# Fitting a Minibinder to a Helical Face of an XRE Regulator

How does a small protein hold on to a helix that offers so little to grip? Our target is an XRE family transcriptional regulator from Roseburia, possibly a single domain of it. At this site, glycines and other small residues lie among hydrophobic side chains, with charges at either end. A binder has to reconcile shape, burial and electrostatics over one short stretch.

The target sequence: MFVLPKTKLCEDKESARCDFVAGMIVGGLRRNNMSTDIASRKAGMSERTLRNKLQNPTSIKLGELYKLADMVGISINIKYKDIPD

Our 85-residue starting design: SDEEFAEAIKGMSLDEALALVREVARNGSSDNELFNIALNVGKVFGAEGSRRVKAIFRSNMDSEKDKLFIDAMIDGAIRSAARNQ

Predicted structure:
Amino acid sequence: MFVLPKTKLCEDKESARCDFVAGMIVGGLRRNNMSTDIASRKAGMSERTLRNKLQNPTSIKLGELYKLADMVGISINIKYKDIPD
Amino acid sequence: SDEEFAEAIKGMSLDEALALVREVARNGSSDNELFNIALNVGKVFGAEGSRRVKAIFRSNMDSEKDKLFIDAMIDGAIRSAARNQ
């Protein structure tokens, strides 16, 4: 059982958003039948490090995220928020 | 919305909340909606609730690849919910 960091509303919200992204990556790897062993080498890290980062995705570096996204076909688009039509 | 769903299920039994989840699954959901439903059911009802959500979404999938994706997403939501315990 992991010892969780001190809980704050903002940290919980950000952590959940990161967990969603990690879910998209893991799901994409599974759909593409790509092992974490292969994915970790393409991402430039050990398999243990990748597993740890996917379980604690706030630790994923931006560059690592782009590499993982490319492997699974996720498009990362950064936009300013729009006012709804 | 995610906040409206979260507030609504706090006053429900697990079976009542799952009836709502079945309606969402039947009508289709975005990946983000699926994740947040599993997250909030897991926060209110525990990991058993999230496992029941997984079964509902899996039953609407035709392919093994889509089921593997659901597994990854819901497992991520379970971990995220556990961080708030």

Every structure and binding effect we discuss is computed, and none is measured.

The binder begins with helices 3 and 5 against the target. From helix 3, Asp31, Asn32 and Phe35 gather around target Phe20. Helix 5 runs from target Arg30 and Arg31, past Gly27 and Gly23, to Asp19. A script chooses the substitutions, and we compare each mutant with the reference, the leading design at that moment. Substitutions always refer to the binder.

## 1. Asn32→Glu/Ala72→Gly

This pair is predicted to stabilize the complex, and the mutant becomes our reference. In helix 3, Glu32 rests against target Phe20, as the asparagine did. In helix 5, Ala72 lay against target Val26 and Arg30, whereas Gly72 only grazes those residues and the target's Gly23 and Gly27. Losing a methyl group may let the helices settle closer, but we cannot divide the credit between the substitutions.

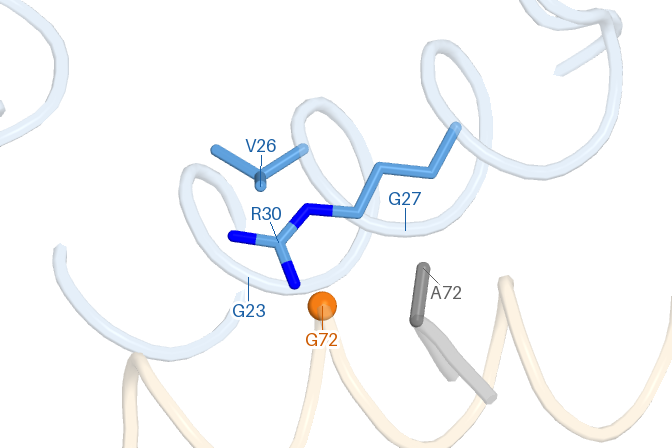
Ala72→Gly beside target Gly23, Val26, Gly27 and Arg30, with the old side chain gray, the new one orange and target residues blue. These views use one predicted model apiece and draw its polar contacts as dashes; the text goes by what most predictions agree on, which may be fewer bonds.

## 2. Glu48→Asp

Predicted stability is essentially unchanged, so the reference stays. Neither acid at this helix 4 position makes lasting contact with the target. Shortening a side chain away from the interface, with its charge intact, seems to matter little.

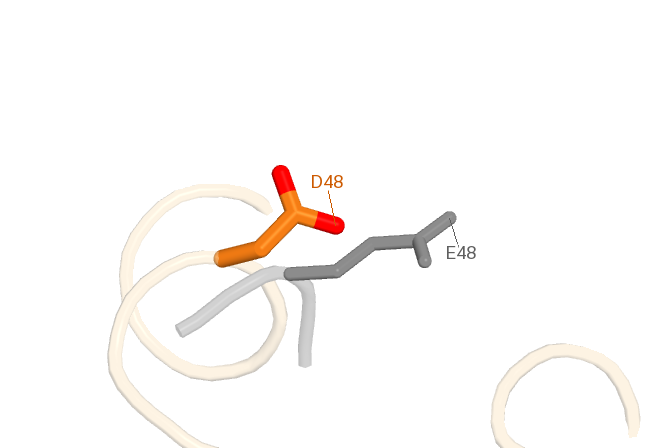
Glu48→Asp, with no target residue near enough to draw.

## 3. Phe5→Tyr/Ser80→Asp

Together, these are predicted to destabilize the complex severely, and we discard them. Position 5, in helix 1, stays clear of the target with either ring. Ser80, in helix 5, touched target Asp19 and hydrogen-bonded to it. The binder now sits in a different orientation, with Asp80 just brushing target Arg31. Repulsion between the aspartates is a plausible cause, although Tyr5 could also disturb the binder's fold.

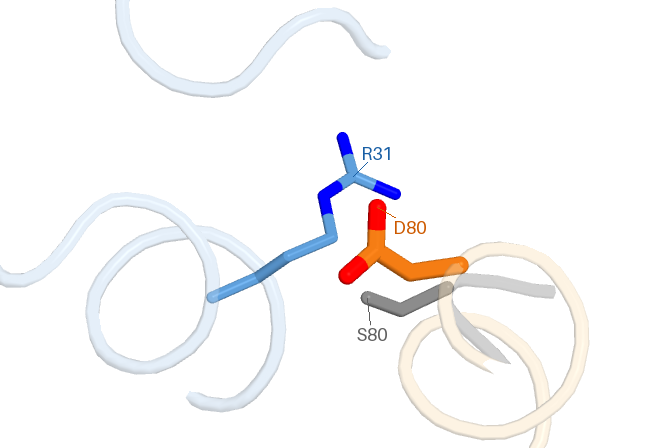
Ser80→Asp and target Arg31, with the old binder superimposed on the new pose.

## 4. Phe35→Leu/Asp75→Ser

Here the prediction is a large destabilization, and neither substitution is kept. Phe35 lay against target Asp19 and Phe20; Leu35 meets Phe20, Gly23 and Met24 as the binder slides. In helix 5, Asp75 formed a salt bridge with target Arg30, while Ser75 merely skims Val26.

Binder Asn36 and Leu39 now reach target Phe20, but Asp31 leaves Phe20 and Met24, and Leu68 leaves Arg30. The new contacts apparently cannot make up for what is lost, whether the aromatic ring or the charge matters more.

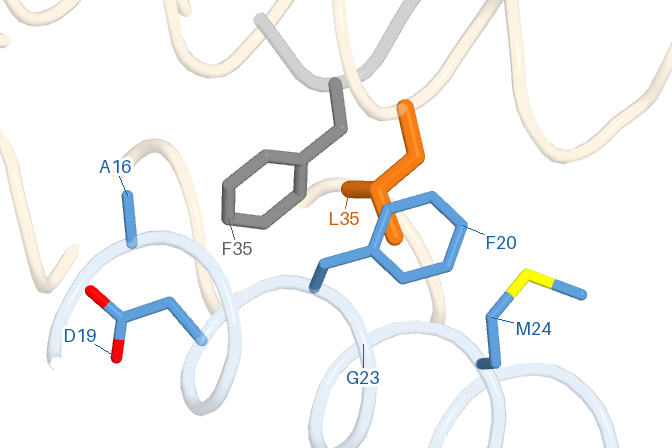
Phe35→Leu with target Ala16, Asp19, Phe20, Gly23 and Met24.

## 5. Leu68→Phe/Arg79→Pro

This helix 5 mutant is predicted to destabilize the complex sharply, so we set it aside. Leu68 leaned on target Arg30 and Arg79 on target Gln55, and neither replacement keeps a partner. As the binder moves, its Asp31 loses target Met24, Lys65 loses Arg31, and Ser80 loses its hydrogen bond to Asp19. Proline lacks the backbone NH that a helix needs, which makes it the natural suspect, though this pair alone cannot establish that.

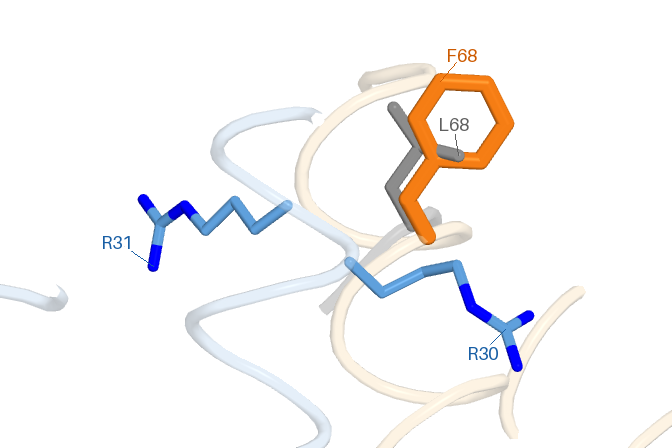
Leu68→Phe near target Arg30 and Arg31, with the old binder overlaid on the new pose.

## 6. Met73→Asn

On its own, this substitution is predicted to destabilize the complex greatly, and methionine stays. Met73 reaches from helix 5 to target Phe20 and Gly23. Asn73 still touches Gly23 and gains a backbone-to-backbone hydrogen bond with it, but no longer reaches Phe20. We can infer that this spot favors a long, nonpolar side chain. A short amide covers less hydrophobic surface and is costly to pull out of water.

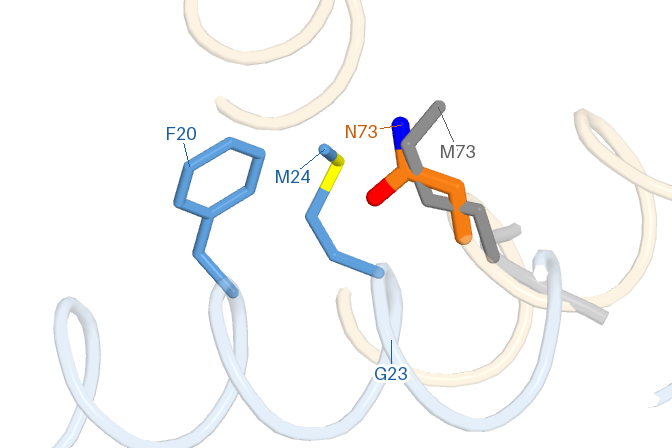
Met73→Asn beside target Phe20, Gly23 and Met24.

## 7. Glu32→Asp

The modelled complex is about as stable as before, and we retain Glu32. The shorter acid keeps the contact with target Phe20 and adds one with Leu9. An extra contact, then, need not bring a predicted gain.

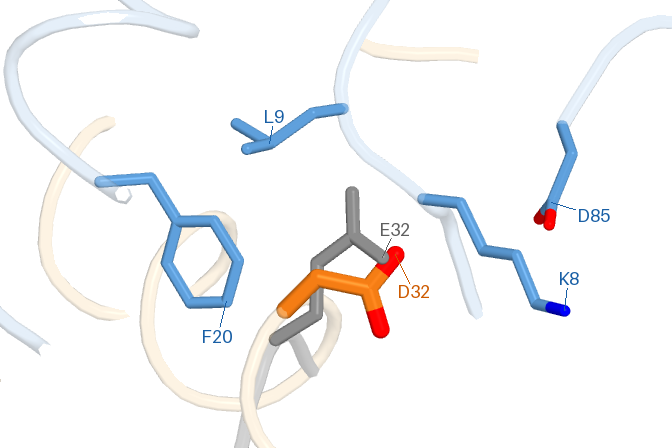
Glu32→Asp with target Lys8, Leu9, Phe20 and Asp85.

## 8. Gly76→Val

Valine is predicted to stabilize the complex, giving us a new reference. Gly76, in helix 5, had no persistent contact with the target. Val76 nestles against target Ala22, Gly23 and Val26. The small alanine and glycine leave a shallow hollow, and a compact hydrophobic side chain probably fills space that glycine left empty.

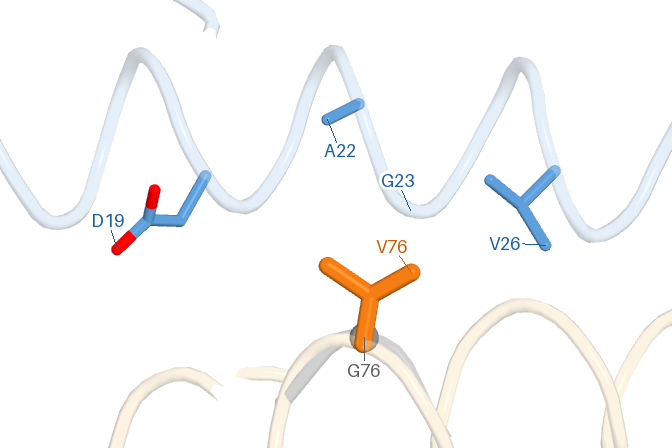
Gly76→Val with target Asp19, Ala22, Gly23 and Val26, the old binder superimposed on the new pose.

## 9. Phe69→Met

We see no appreciable change in predicted stability, and Phe69 remains. From helix 5, its ring spans target Met24, Gly27 and Arg31. Methionine gives up Met24 but keeps the others, suggesting that covering Gly27 and the arginine does not require an aromatic ring.

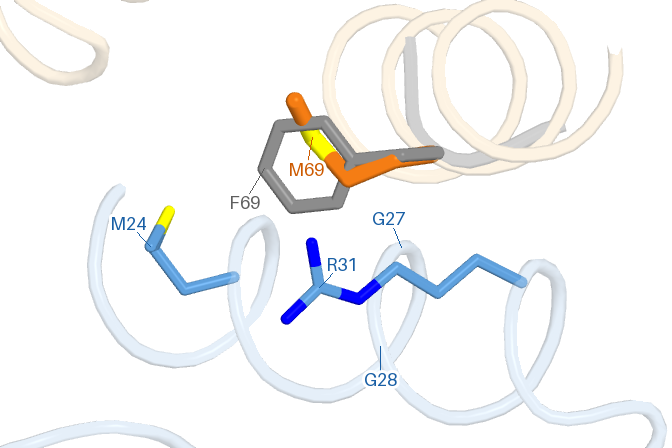
Phe69→Met opposite target Met24, Gly27, Gly28 and Arg31.

## 10. Phe69→Tyr

Tyrosine is likewise predicted to leave stability much as it is, so the reference holds. It too contacts target Gly27 and Arg31 without Met24, and binder Asp31 also loses touch with Met24. The hydroxyl seems tolerated, and these Met24 contacts appear dispensable.

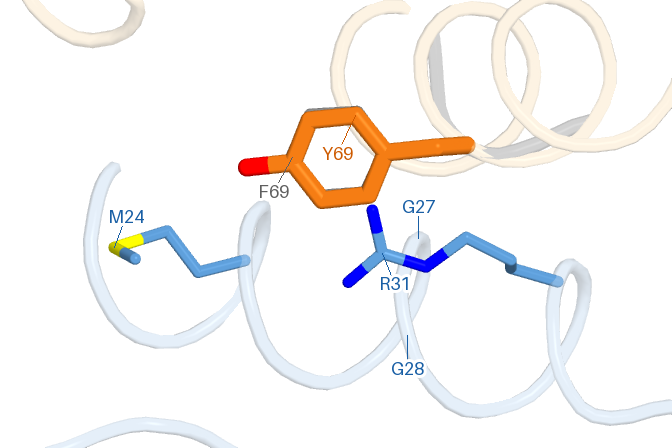
Phe69→Tyr opposite target Met24, Gly27, Gly28 and Arg31.

## 11. Asp31→Asn

Removing this charge has little predicted effect on the complex, and we keep Asp31. Acid and amide both sit against target Phe20 and Met24. Since they are nearly the same shape, this helix 3 position probably contributes through fit more than charge.

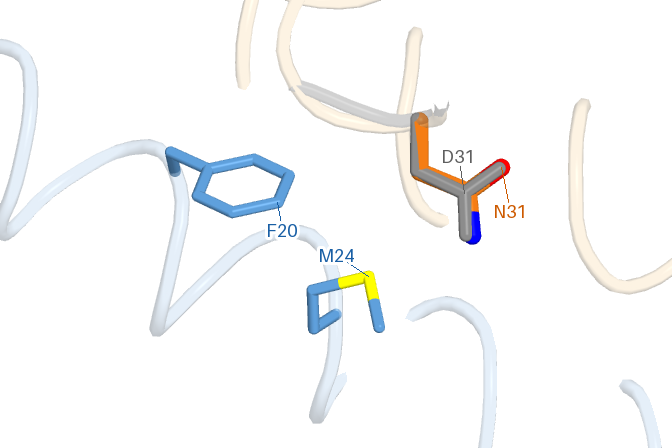
Asp31→Asn beside target Phe20 and Met24.

## 12. Val76→Leu

Leucine is predicted to destabilize the complex, so valine stays. Leu76 touches the same target residues, Ala22, Gly23 and Val26, but binder Arg79 loses the hydrogen bond it makes in the reference to the backbone of target Leu54. The longer side chain may overfill the hollow and prop this end of helix 5 away from the target.

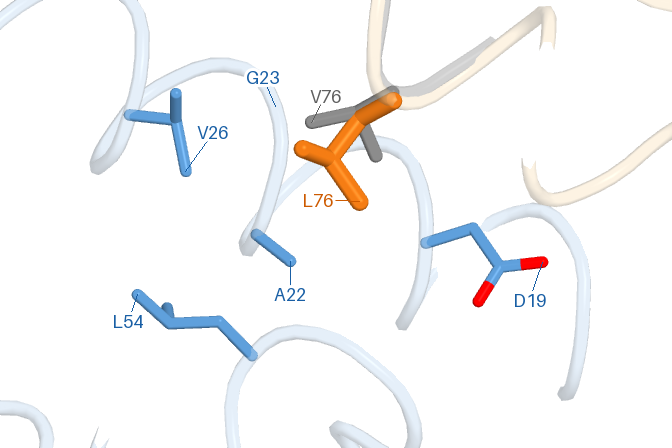
Val76→Leu with target Asp19, Ala22, Gly23, Val26 and Leu54.

## 13. Val76→Tyr/Arg83→His

Destabilization is predicted for this pair, which we do not carry forward. Tyr76 keeps target Ala22 and Gly23, gives up Val26, and extends to Asp19 and Leu54, hydrogen-bonding to the Leu54 backbone. His83, shorter than arginine and mostly uncharged, loses the salt bridge to target Asp19.

Meanwhile, binder Arg79 lets go of target Leu54 and Gln55, and Ser80 no longer nestles against Asp19. Crowding at position 76 would fit the leucine result, but the missing salt bridge could contribute too.

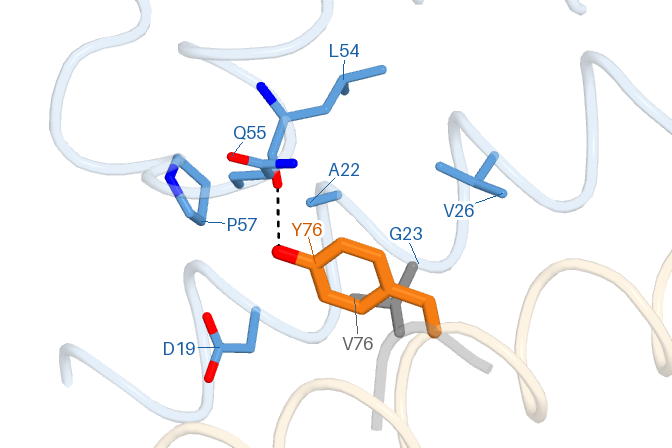
Val76→Tyr among target Asp19, Ala22, Gly23, Val26, Leu54, Gln55 and Pro57.

## 14. Phe69→Met/Arg83→Lys

This combination is predicted to be roughly neutral for the complex, leaving the reference in place. Met69 again holds target Gly27 and Arg31 while losing Met24. Lys83 preserves the salt bridge to target Asp19 and adds a hydrogen bond to the Gln55 backbone. Either long, positive side chain appears to serve at this end of helix 5.

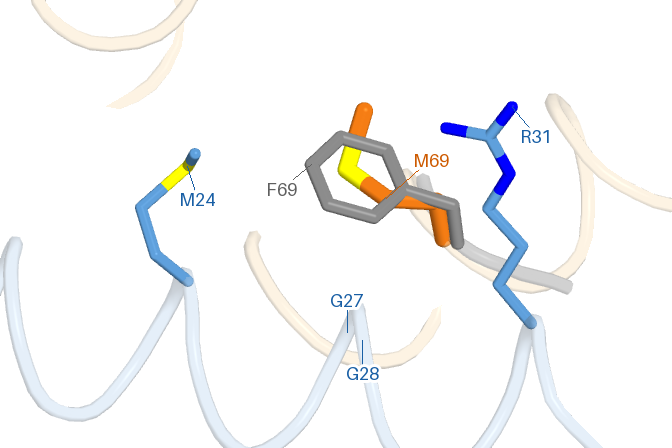
Phe69→Met in the double mutant, with target Met24, Gly27, Gly28 and Arg31.

## 15. Leu68→Phe

Tested alone, phenylalanine neither stabilizes nor destabilizes the modelled complex appreciably, and Leu68 is retained. Both side chains lie against target Arg30. This points toward Arg79→Pro as the trouble in mutant 5, with the caveat that our reference has since acquired Val76.

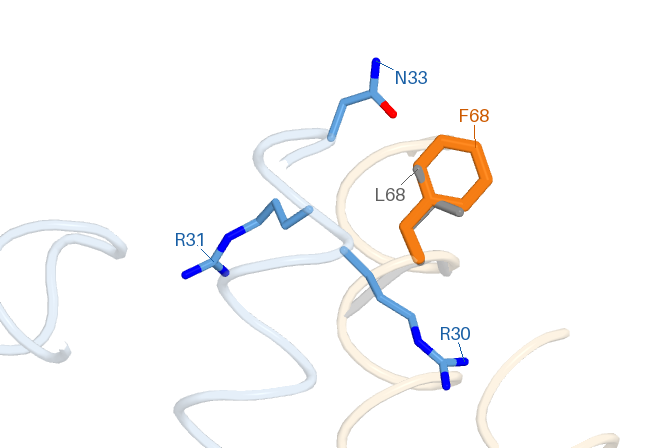
Leu68→Phe near target Arg30, Arg31 and Asn33.

## 16. Glu3→Gln/Lys65→Pro

Predicted stability hardly moves, and the reference is unchanged. In helix 1, Gln3 gives up the salt bridge that Glu3 made with target Lys13, which suggests that this outlying pair contributes little. Pro65 touches target Arg31 just as the lysine did. Position 65 lies near the start of helix 5, where proline is generally easier to accommodate than in later turns.

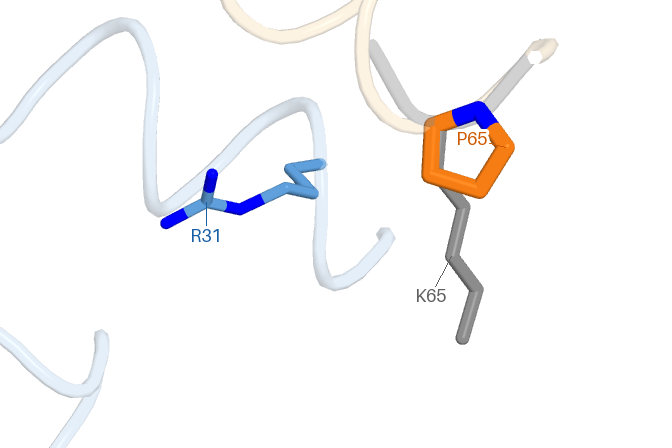
Lys65→Pro beside target Arg31.

## What this target asks of a binder

The best design overall is mutant 8, which carries Asn32→Glu/Ala72→Gly/Gly76→Val. Relative to the starting design, it is predicted to stabilize the complex substantially.

Its sequence: SDEEFAEAIKGMSLDEALALVREVARNGSSDEELFNIALNVGKVFGAEGSRRVKAIFRSNMDSEKDKLFIDGMIDVAIRSAARNQ

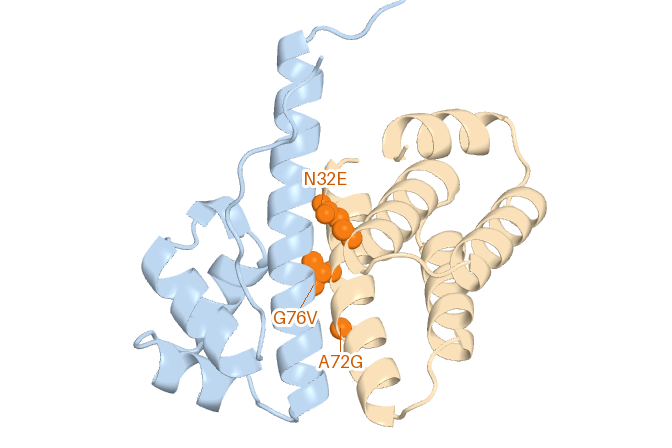
The whole final complex, with the target pale blue, the binder pale orange and side chains that differ from the start as orange spheres.

The predictions favor a binder helix closely fitted to the target's glycine-rich face. The clearest preferences are a long hydrophobic side chain at binder position 73, reaching target Phe20 and Gly23, and a compact one at 76, where valine suits target Ala22, Gly23 and Val26. Gly72 and Phe35 also belong to the favored arrangement, though neither is tested alone.

Around that center, the models favor complementary polar groups: binder Asp75 for target Arg30, Arg79 for the Leu54 backbone and Gln55, and Ser80 plus arginine or lysine at 83 for Asp19. This evidence comes from paired substitutions, so their individual contributions remain uncertain. Binder positions 31, 32, 65, 68 and 69 accept the alternatives tried, without predicted gain.

The predictions argue against a short polar residue at 73 and anything bulkier than valine at 76. More tentatively, they discourage an acid facing target Asp19, a proline well inside helix 5, and giving up the salt bridges to target Arg30 and Asp19.